Edits to a minibinder against a Salinarimonas soli response regulator

Target (a response regulator, possibly a single domain of it): MTVTVLFVEDDPDLRDVIAYELDLAGFKVLTAGTGEEALEILRERPGAVDWLFTDIRLPGLIDGWRVADEFRFTYPLRPVIFATGAAQERSRDMIESLFMRKPYRASEIVSAFHVLREGWFSCGDDVEALRHIKQRPLGPKLSWAPPGEEPAVAGWKA

Starting design (an 88-residue minibinder): MTARLLEIVRTDDEAALRFRFRGRDGEDYDLYVEFPAGMLEDLDLPEEITFEELFRRLRRARRAFAERLERRGDDDVPPFIRLYIERR

Structure prediction before any mutation:
């Protein structure tokens, strides 16, 4: 019933604000300020985390990609949401994931979570067949800009 | 929830879709979906679609694309799907 999110964010003020808003929206939230803390939570509470939401860049030696790899090694179909500050932080992809560009508002995160709940990760019908295909890092080939900003790549045409 | 297809873009290697939807907070949002260009030919996209149906069609197109890659022994292009959401 209640989705438990592991939210990994090194800025304590942002971490507190987002955790509060996700709690109000009906999500149970576990937080970590580093990748090392996130891995400890995953190991100490097996099966407890339904969705991973992590910054790609984290202090220390463990970045968000490493946290996601550990999570997906055990739970290959569970959602991962990556927060990225710039397009080049997307040096690789992960299937069944969503990227959110920083800075963002809590309401944007809540809206994204509702979209994901409605269908993206509710069925793993093809994900198992795709696990054997190697994933390679993909550089940015298309970039998005929020409305009102200049896009990094002019690939969008009506 | 339903979304309205606003835009389809294709490069040599990738394709992208832009949808508009109304969030539960009453605000308008765009959903951007990026994937390998070869998946686009397997997508039949109406002007309006539910997220459940959209994701079902995306998974089906990804499966078809991955199967074509396996048959040809060509696994150099992973069947990625990237999503981005932002408030309008």
């Amino acid at each position: 019933m209640t989705v438990t999110v592991l939210f990994v964010e090194d800025d304590p003020d942002l971490r507190d604000v987002i955790a509060y808003e996700l709690d109000l929206a009906g999500f149970k939230v576990l937080t970590a300020g580093t990748g090392e803390e996130a891995l400890e939570i995953l190991r100490e509470r097996p099966g407890a985390v339904d969705w991973l939401f992590t910054d790609i860049r984290l202090p220390g030696l463990i970045d968000g990609w490493r946290v996601a790899d550990e999570f997906r090694f055990t739970y290959p179909l569970r959602p991962v949401i990556f927060a990225t500050g710039a397009a080049q932080e997307r040096s690789r992809d992960m299937i069944e994931s969503l990227f959110m560009r920083k800075p963002y508002r809590a309401s944007e995160i809540v809206s994204a979570f509702h979209v994901l709940r409605e269908g993206w990760f509710s069925c793993g019908d093809d994900v198992e067949a795709l696990r054997h295909i190697k994933q390679r890092p993909l550089g940015p080939k298309l970039s998005w800009a929020p409305p009102g900003e200049e896009p990094a790549v002019a690939g969008w045409k009506a | 929830m339903t979304a309205r297809l606003l835009e389809i873009v294709r490069t040599d290697d990738e394709a992208a879709l832009r949808f508009r939807f109304r969030g539960r907070d009453g605000e308008d949002y765009d959903l951007y979906v990026e994937f390998p260009a070869g998946m686009l030919e397997d997508l039949d996209l109406p002007e309006e679609i539910t997220f459940e149906e959209l994701f079902r069609r995306l998974r089906r197109a990804r499966r078809a694309f991955a199967e074509r890659l396996e048959r040809r022994g060509d696994d150099d292009v992973p069947p990625f799907i990237r999503l981005y959401i932002e408030r309008r």

The site spanned a target helix bearing Ser111, Ala112, Val115 and Trp120, a strand from Ser97 to Arg101, and surrounding loops. The starting binder met it mainly with its helix 2 and strand 4. All structures and effects on binding came from computational prediction, not measurement. Below, residues belong to the binder unless marked as the target's.

1. With arginine 10 to glutamate, aspartate 76 to glutamate and arginine 82 to tyrosine, the design was predicted to perform better against the target than the starting binder. On strand 4, Arg82 had formed a salt bridge with target Asp93 but lay near the like-charged target Arg90. Tyr82 shed both interactions and kept the packing on target Phe99. Relief of repulsion may have helped, although the binder also shifted. Neither glutamate made steady contact. All three edits were carried forward.

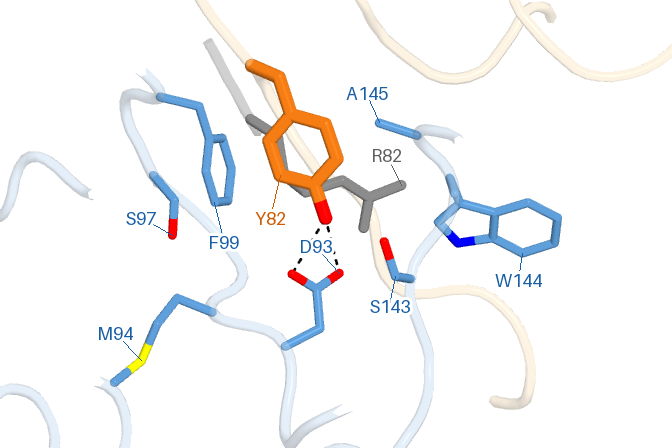
Arginine 82 to tyrosine near target Asp93 and Phe99, with the old side chain gray, the new one orange and target residues blue. Here and below, any dashes link polar atoms that lie close in one sampled model; a bond that most other predictions lack is treated as absent in the text.

2. Phenylalanine 51 to asparagine, glutamate 70 to alanine, valine 77 to proline and tyrosine 82 to arginine were together predicted to be unfavorable. On helix 2, Asn51 traded packing on target Val115 for hydrogen bonds to that residue's backbone and to target Glu118, while Arg82 again approached target Arg90. Lost hydrophobic contact and renewed repulsion were both plausible costs. The edits were dropped.

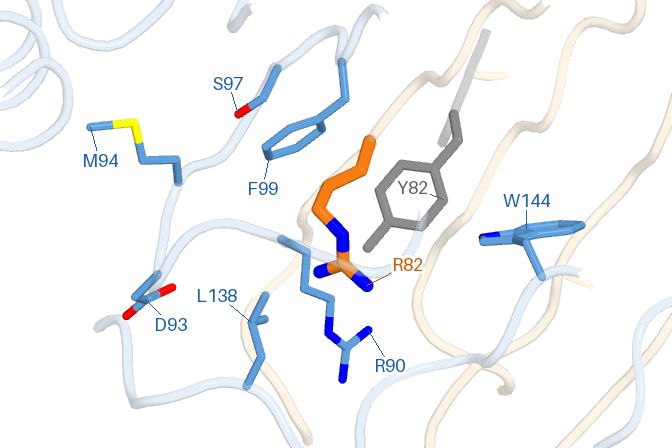
Tyrosine 82 to arginine near target Arg90, Asp93 and Phe99.

3. Glutamate 7 to leucine, phenylalanine 55 to leucine, arginine 62 to histidine and proline 78 to isoleucine left the running best with a large predicted advantage. The variant could not be placed reliably on the target. It gave up the Phe55 ring, which had covered target Val115 and Gly119, and Arg62, whose salt bridge to target Glu96 a shorter, mostly neutral histidine would struggle to replace.

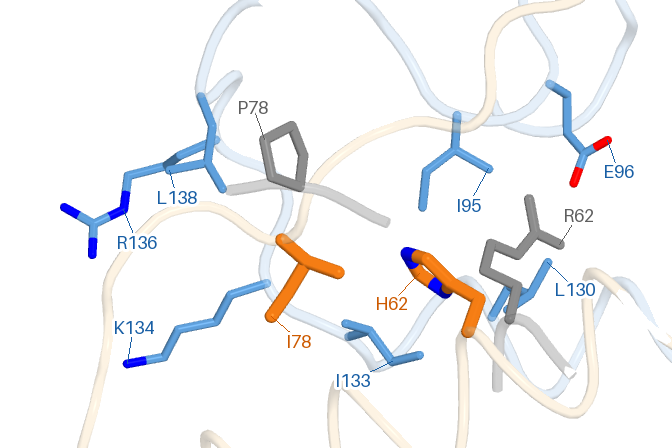
Proline 78 to isoleucine and arginine 62 to histidine near target Glu96 and Leu138.

4. Following glycine 23 to glutamine, phenylalanine 51 to tyrosine and glutamate 76 to phenylalanine, the binder was expected to bind far more weakly. Gln23 hydrogen-bonded to target Ser111 and Tyr51 packed on target Val115 and Glu118, but the binder moved and Met1 lost its packing on target His114 and Val115. The added bulk may have displaced it; the local gains did not explain the result.

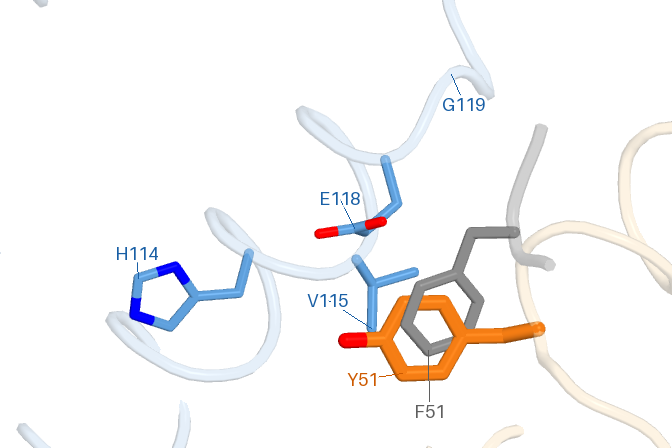
Phenylalanine 51 to tyrosine near target Val115 and Glu118.

5. Assessed together, valine 9 to isoleucine, alanine 16 to glycine and phenylalanine 55 to glutamate gave a design predicted to underperform the running best severely. No dependable complex emerged. Val9 and Ala16, on strands 1 and 2, had both packed on target Trp156. Glu55 put a charge where a ring had covered target Val115, probably a poor match for that nonpolar surface.

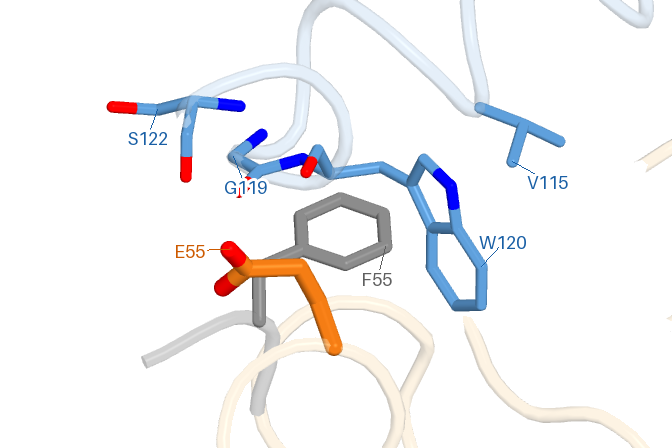
Phenylalanine 55 to glutamate near target Val115, Gly119 and Trp120.

6. Against the target, the variant with phenylalanine 21 to tyrosine and isoleucine 85 to tryptophan was predicted to perform better than the running best. On strand 2, Tyr21 kept the packing on target Val115 and hydrogen-bonded to target Ser111, a bond that Tyr29 lost. On strand 4, Trp85 retained target Ala112 and Val115 and also reached target Met100 and Leu116, suggesting that the larger ring filled this hydrophobic patch more completely. Both edits were kept.

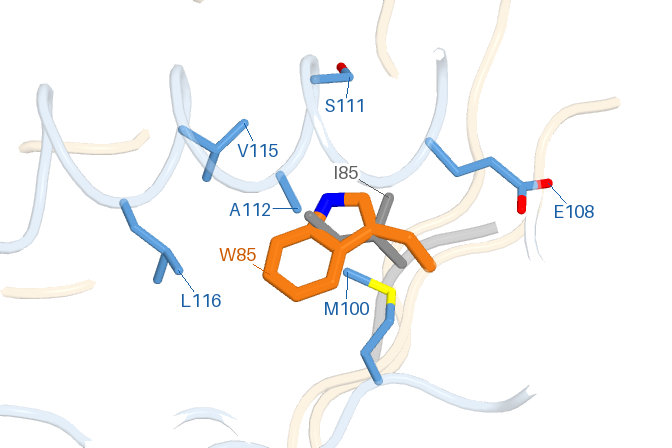
Isoleucine 85 to tryptophan near target Met100, Ala112, Val115 and Leu116.

7. The predicted effect of tyrosine 21 to phenylalanine, aspartate 75 to proline and tyrosine 82 to arginine was strongly unfavorable. In a shifted complex, Phe21 lacked the hydroxyl for target Ser111 and made no steady contact. Pro75 forfeited a loop salt bridge to target Arg136, and Arg82 only grazed target Phe99. Any of these losses could have contributed.

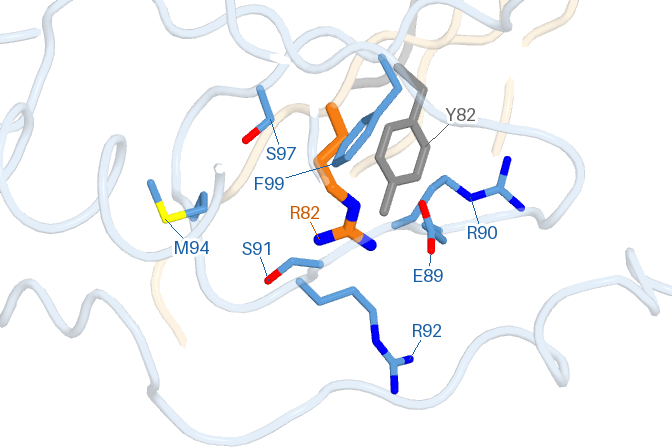
Tyrosine 82 to arginine near target Glu89, Arg90 and Phe99.

8. For methionine 1 to lysine, arginine 59 to isoleucine and arginine 63 to lysine, predicted binding favored the running best by a wide margin. The variant's position was uncertain. Met1 had lain against target His114, Val115 and Glu118, and Arg59 of helix 2 against target Trp120. A charged lysine and a short, branched isoleucine may have been unable to reproduce that packing.

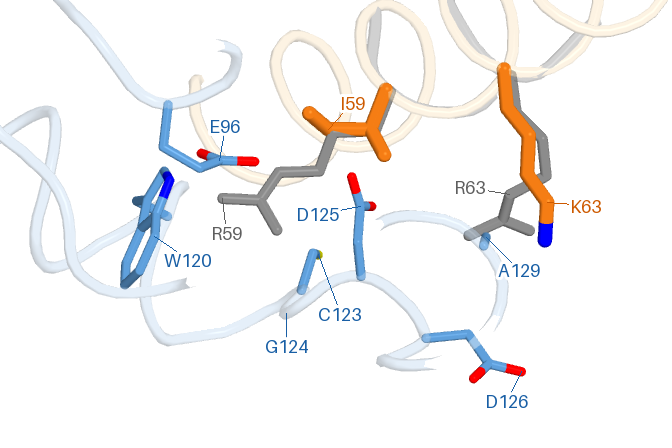
Arginine 59 to isoleucine and arginine 63 to lysine, laid onto the earlier design's pose, near target Trp120, Asp126 and Ala129.

9. After glycine 23 to alanine, phenylalanine 51 to methionine, phenylalanine 55 to proline and glutamate 86 to valine, modelled binding was much weaker, with no reliable placement. Both helix 2 rings on target Val115 were gone. Proline, which cannot donate a backbone hydrogen bond, may also have distorted the helix.

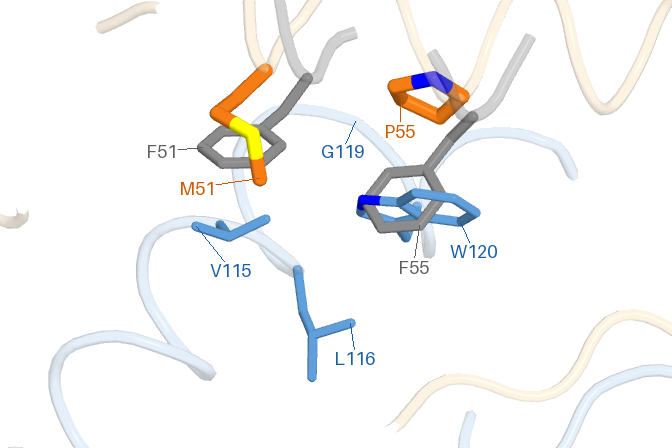
Phenylalanine 55 to proline and phenylalanine 51 to methionine near target Val115, Leu116 and Gly119.

10. A design combining tyrosine 21 to arginine, aspartate 25 to histidine, arginine 63 to glycine and tyrosine 84 to isoleucine was predicted to fall far short of the running best. Its contacts could not be established. It removed Tyr21 from target Ser111 and Val115 and Tyr84 from target Arg101, while the flexible glycine may have loosened helix 2.

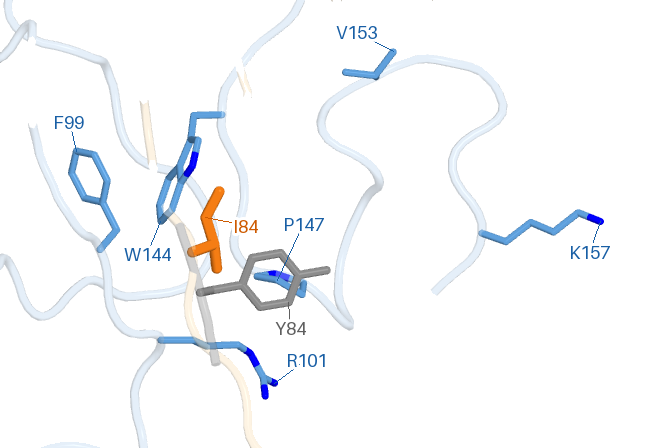
Tyrosine 84 to isoleucine near target Phe99 and Arg101.

11. With threonine 2 to arginine, alanine 3 to proline, threonine 11 to serine and phenylalanine 80 to tyrosine, the variant was predicted to perform better than the running best. In the loop before strand 4, Phe80 had only brushed target Arg90, whereas Tyr80 packed on it and on target Phe99. A ring with a polar tip plausibly suited this mixed charged and aromatic surface. The other edited residues made little or no contact, though indirect effects remained possible. All four edits were carried forward.

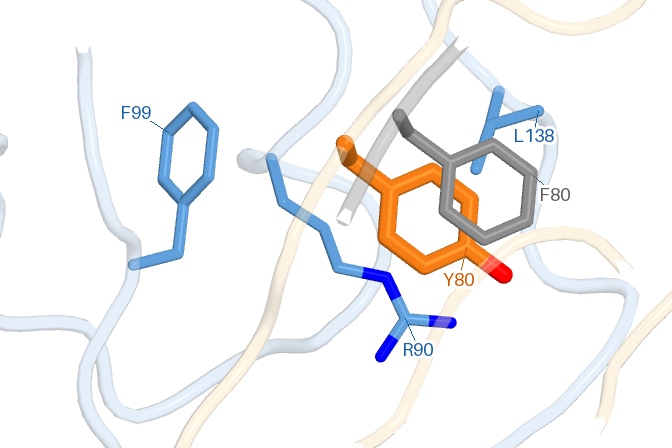
Phenylalanine 80 to tyrosine near target Arg90, Phe99 and Leu138.

12. Arginine 59 to lysine, arginine 62 to tyrosine, tyrosine 82 to tryptophan and arginine 87 to leucine proved highly unfavorable in the prediction. Tyr82 had by now nestled among target Thr84, Arg90, Phe99, Met100 and Arg101; Trp82, perhaps too bulky, kept only Phe99. Lys59 lost the salt bridge to target Glu96, and Tyr62 the hydrogen bonds to the backbone of target Ile95 and Ser97. Leu87 removed a like-charge pairing with target Arg105 without rescuing the design.

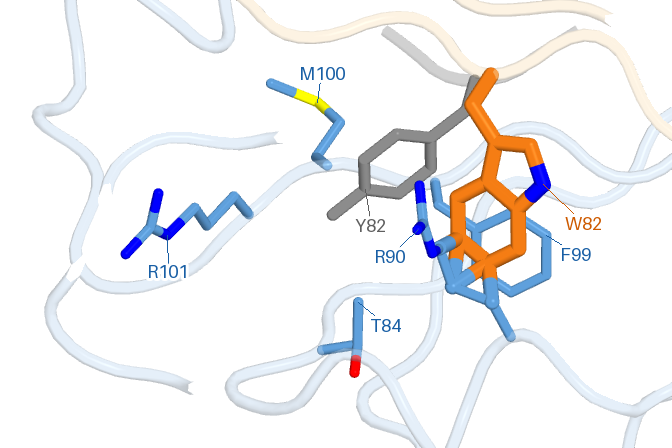
Tyrosine 82 to tryptophan near target Thr84, Arg90, Phe99 and Arg101.

13. Against arginine 18 to methionine, proline 78 to arginine and leucine 83 to methionine, the running best held a large advantage in computed binding. Arg78 packed on target Leu138 and Met83 reached target Trp120, but the backbone hydrogen bond between position 83 and target Arg101 disappeared. Poorer pairing of strand 4 with the target strand may have outweighed the new packing.

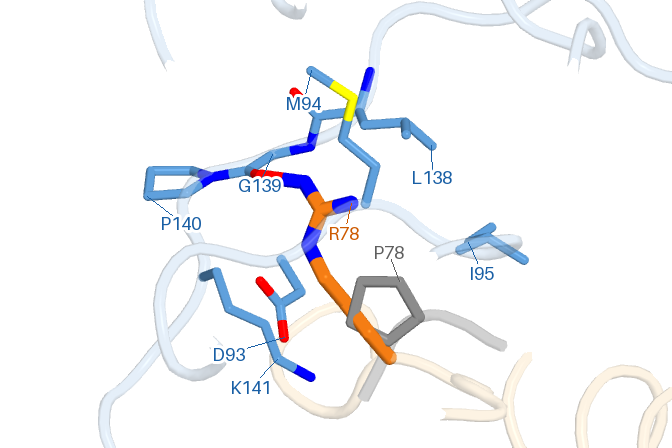
Proline 78 to arginine near target Ile95 and Leu138.

14. Following arginine 24 to asparagine, phenylalanine 51 to isoleucine and phenylalanine 55 to leucine, binding was expected to be far weaker. No convincing arrangement was found. The loop residue Arg24 had formed a salt bridge with target Glu118, and Phe55 had spanned target Val115, Leu116, Gly119 and Trp120. The smaller aliphatic residues at 51 and 55 suggested that hydrophobicity alone might not suffice there.

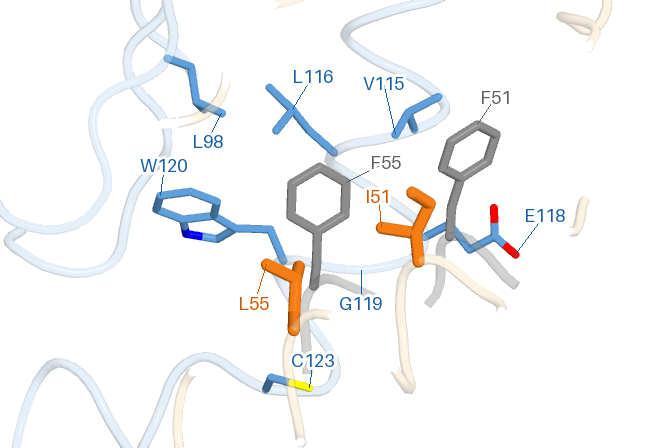
Phenylalanine 55 to leucine and phenylalanine 51 to isoleucine near target Val115, Leu116 and Trp120.

15. On assessment, glutamate 52 to aspartate, phenylalanine 55 to aspartate, tyrosine 82 to arginine and leucine 83 to isoleucine were predicted to underperform the running best greatly. The complex was again poorly defined. Charges replaced two well-packed rings, one facing the hydrophobic target helix and the other beside target Arg90 and Arg101, so both patches were probably compromised.

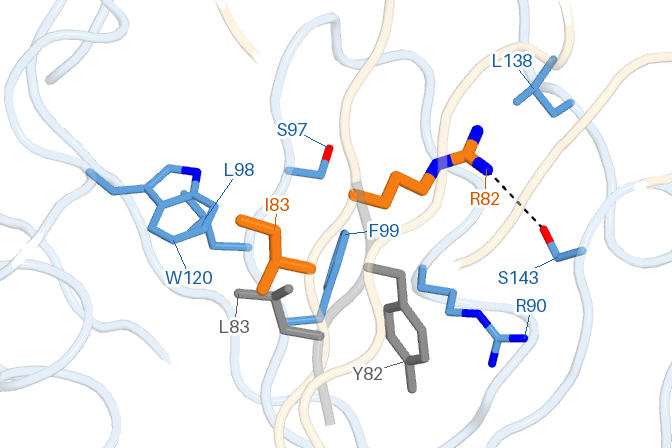
Tyrosine 82 to arginine and leucine 83 to isoleucine near target Arg90, Leu98 and Phe99.

16. Against the target, the design with glutamate 10 to aspartate, arginine 18 to tyrosine, tyrosine 21 to lysine and arginine 63 to phenylalanine was predicted to perform far worse than the running best. Lys21 lost target Ser111 and Val115, Phe63 left target Asp126, and Met1 came off the target helix. New packing of Tyr18 on target Pro146 and Pro147 apparently did not compensate.

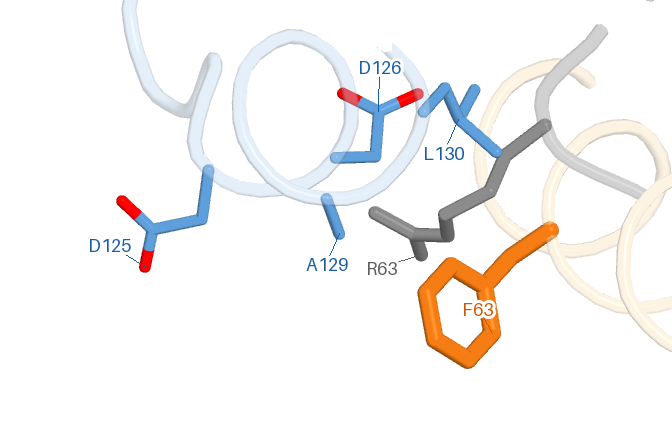
Arginine 63 to phenylalanine near target Asp126 and Ala129.

17. Valine 9 to glutamate, proline 78 to arginine and glutamate 86 to threonine had a strongly unfavorable predicted effect. Arg78 hydrogen-bonded to target Gln135 and the backbone of target Arg92 and Arg136, but Glu9 lost the nonpolar contact with target Trp156. Helix 2 also shed contacts as the binder shifted, so the new loop bonds may have come at the main interface's expense.

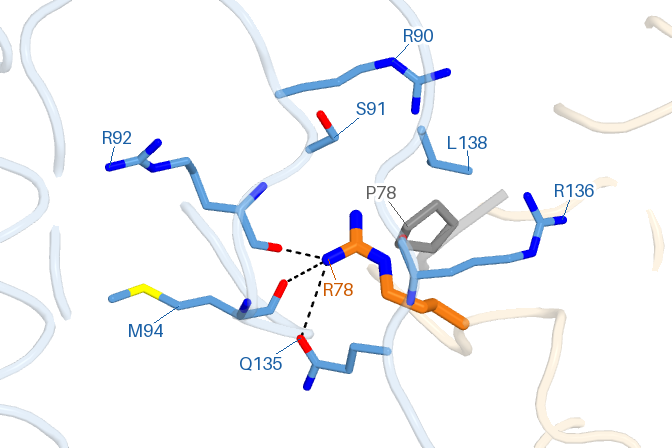
Proline 78 to arginine near target Arg92, Gln135 and Arg136.

18. For glutamate 14 to aspartate, glutamate 52 to alanine and leucine 83 to methionine, the advantage in predicted binding lay heavily with the running best. The shorter Asp14 on strand 2 lost the salt bridge to target Arg90, and Ala52 only skimmed target Ser122. Met83 still packed on target Leu98, but its backbone bonded to target Ser97 and Phe99 instead of Phe99 and Arg101, again suggesting disturbed strand pairing.

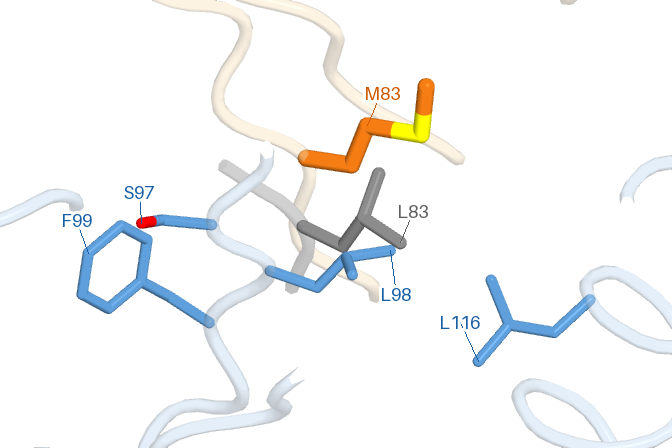
Leucine 83 to methionine near target Ser97, Leu98 and Phe99.

The best overall was design 11, which incorporated the edits of designs 1 and 6. It had a confidently modelled interface and was predicted to bind far better than the starting design.

Final design: MRPRLLEIVESDDEAALRFRYRGRDGEDYDLYVEFPAGMLEDLDLPEEITFEELFRRLRRARRAFAERLERRGDDEVPPYIYLYWERR

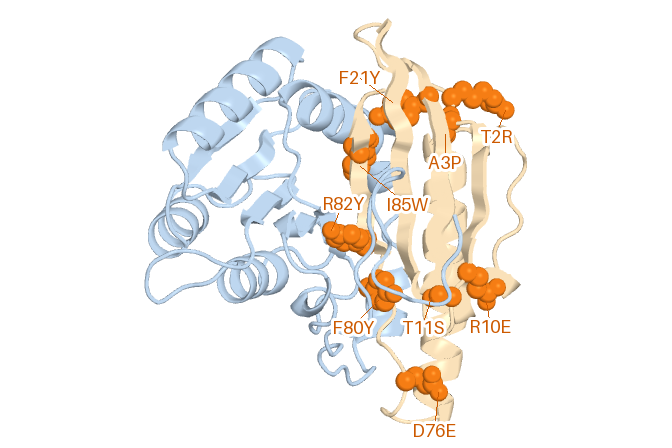
The whole final complex, with the target pale blue, the binder pale orange and side chains differing from the start as orange spheres.

Because edits always came in groups, the preferences of individual positions remained inferences. The predictions favored aromatic cover of the target helix around Val115: phenylalanines at 51 and 55, tryptophan at 85 reaching target Met100 and Leu116, and tyrosine at 21 bonding to target Ser111. They also favored backbone pairing of strand 4 with target Phe99 and Arg101, with leucine at 83 and tyrosines at 80 and 82 against target Arg90 and Phe99. At the rim, the favored design kept Met1 on the target helix, Val9 and Ala16 on target Trp156, and long side chains for polar contacts: Glu14 to target Arg90, Arg59 to target Glu96 and Arg62 to the target backbone.

The predictions disfavored designs that replaced Phe51 or Phe55, put a charge at 9 or 21, or placed arginine or tryptophan at 82. They also weighed against methionine at 83 and arginine at 78, whose new contacts came with losses elsewhere in the interface.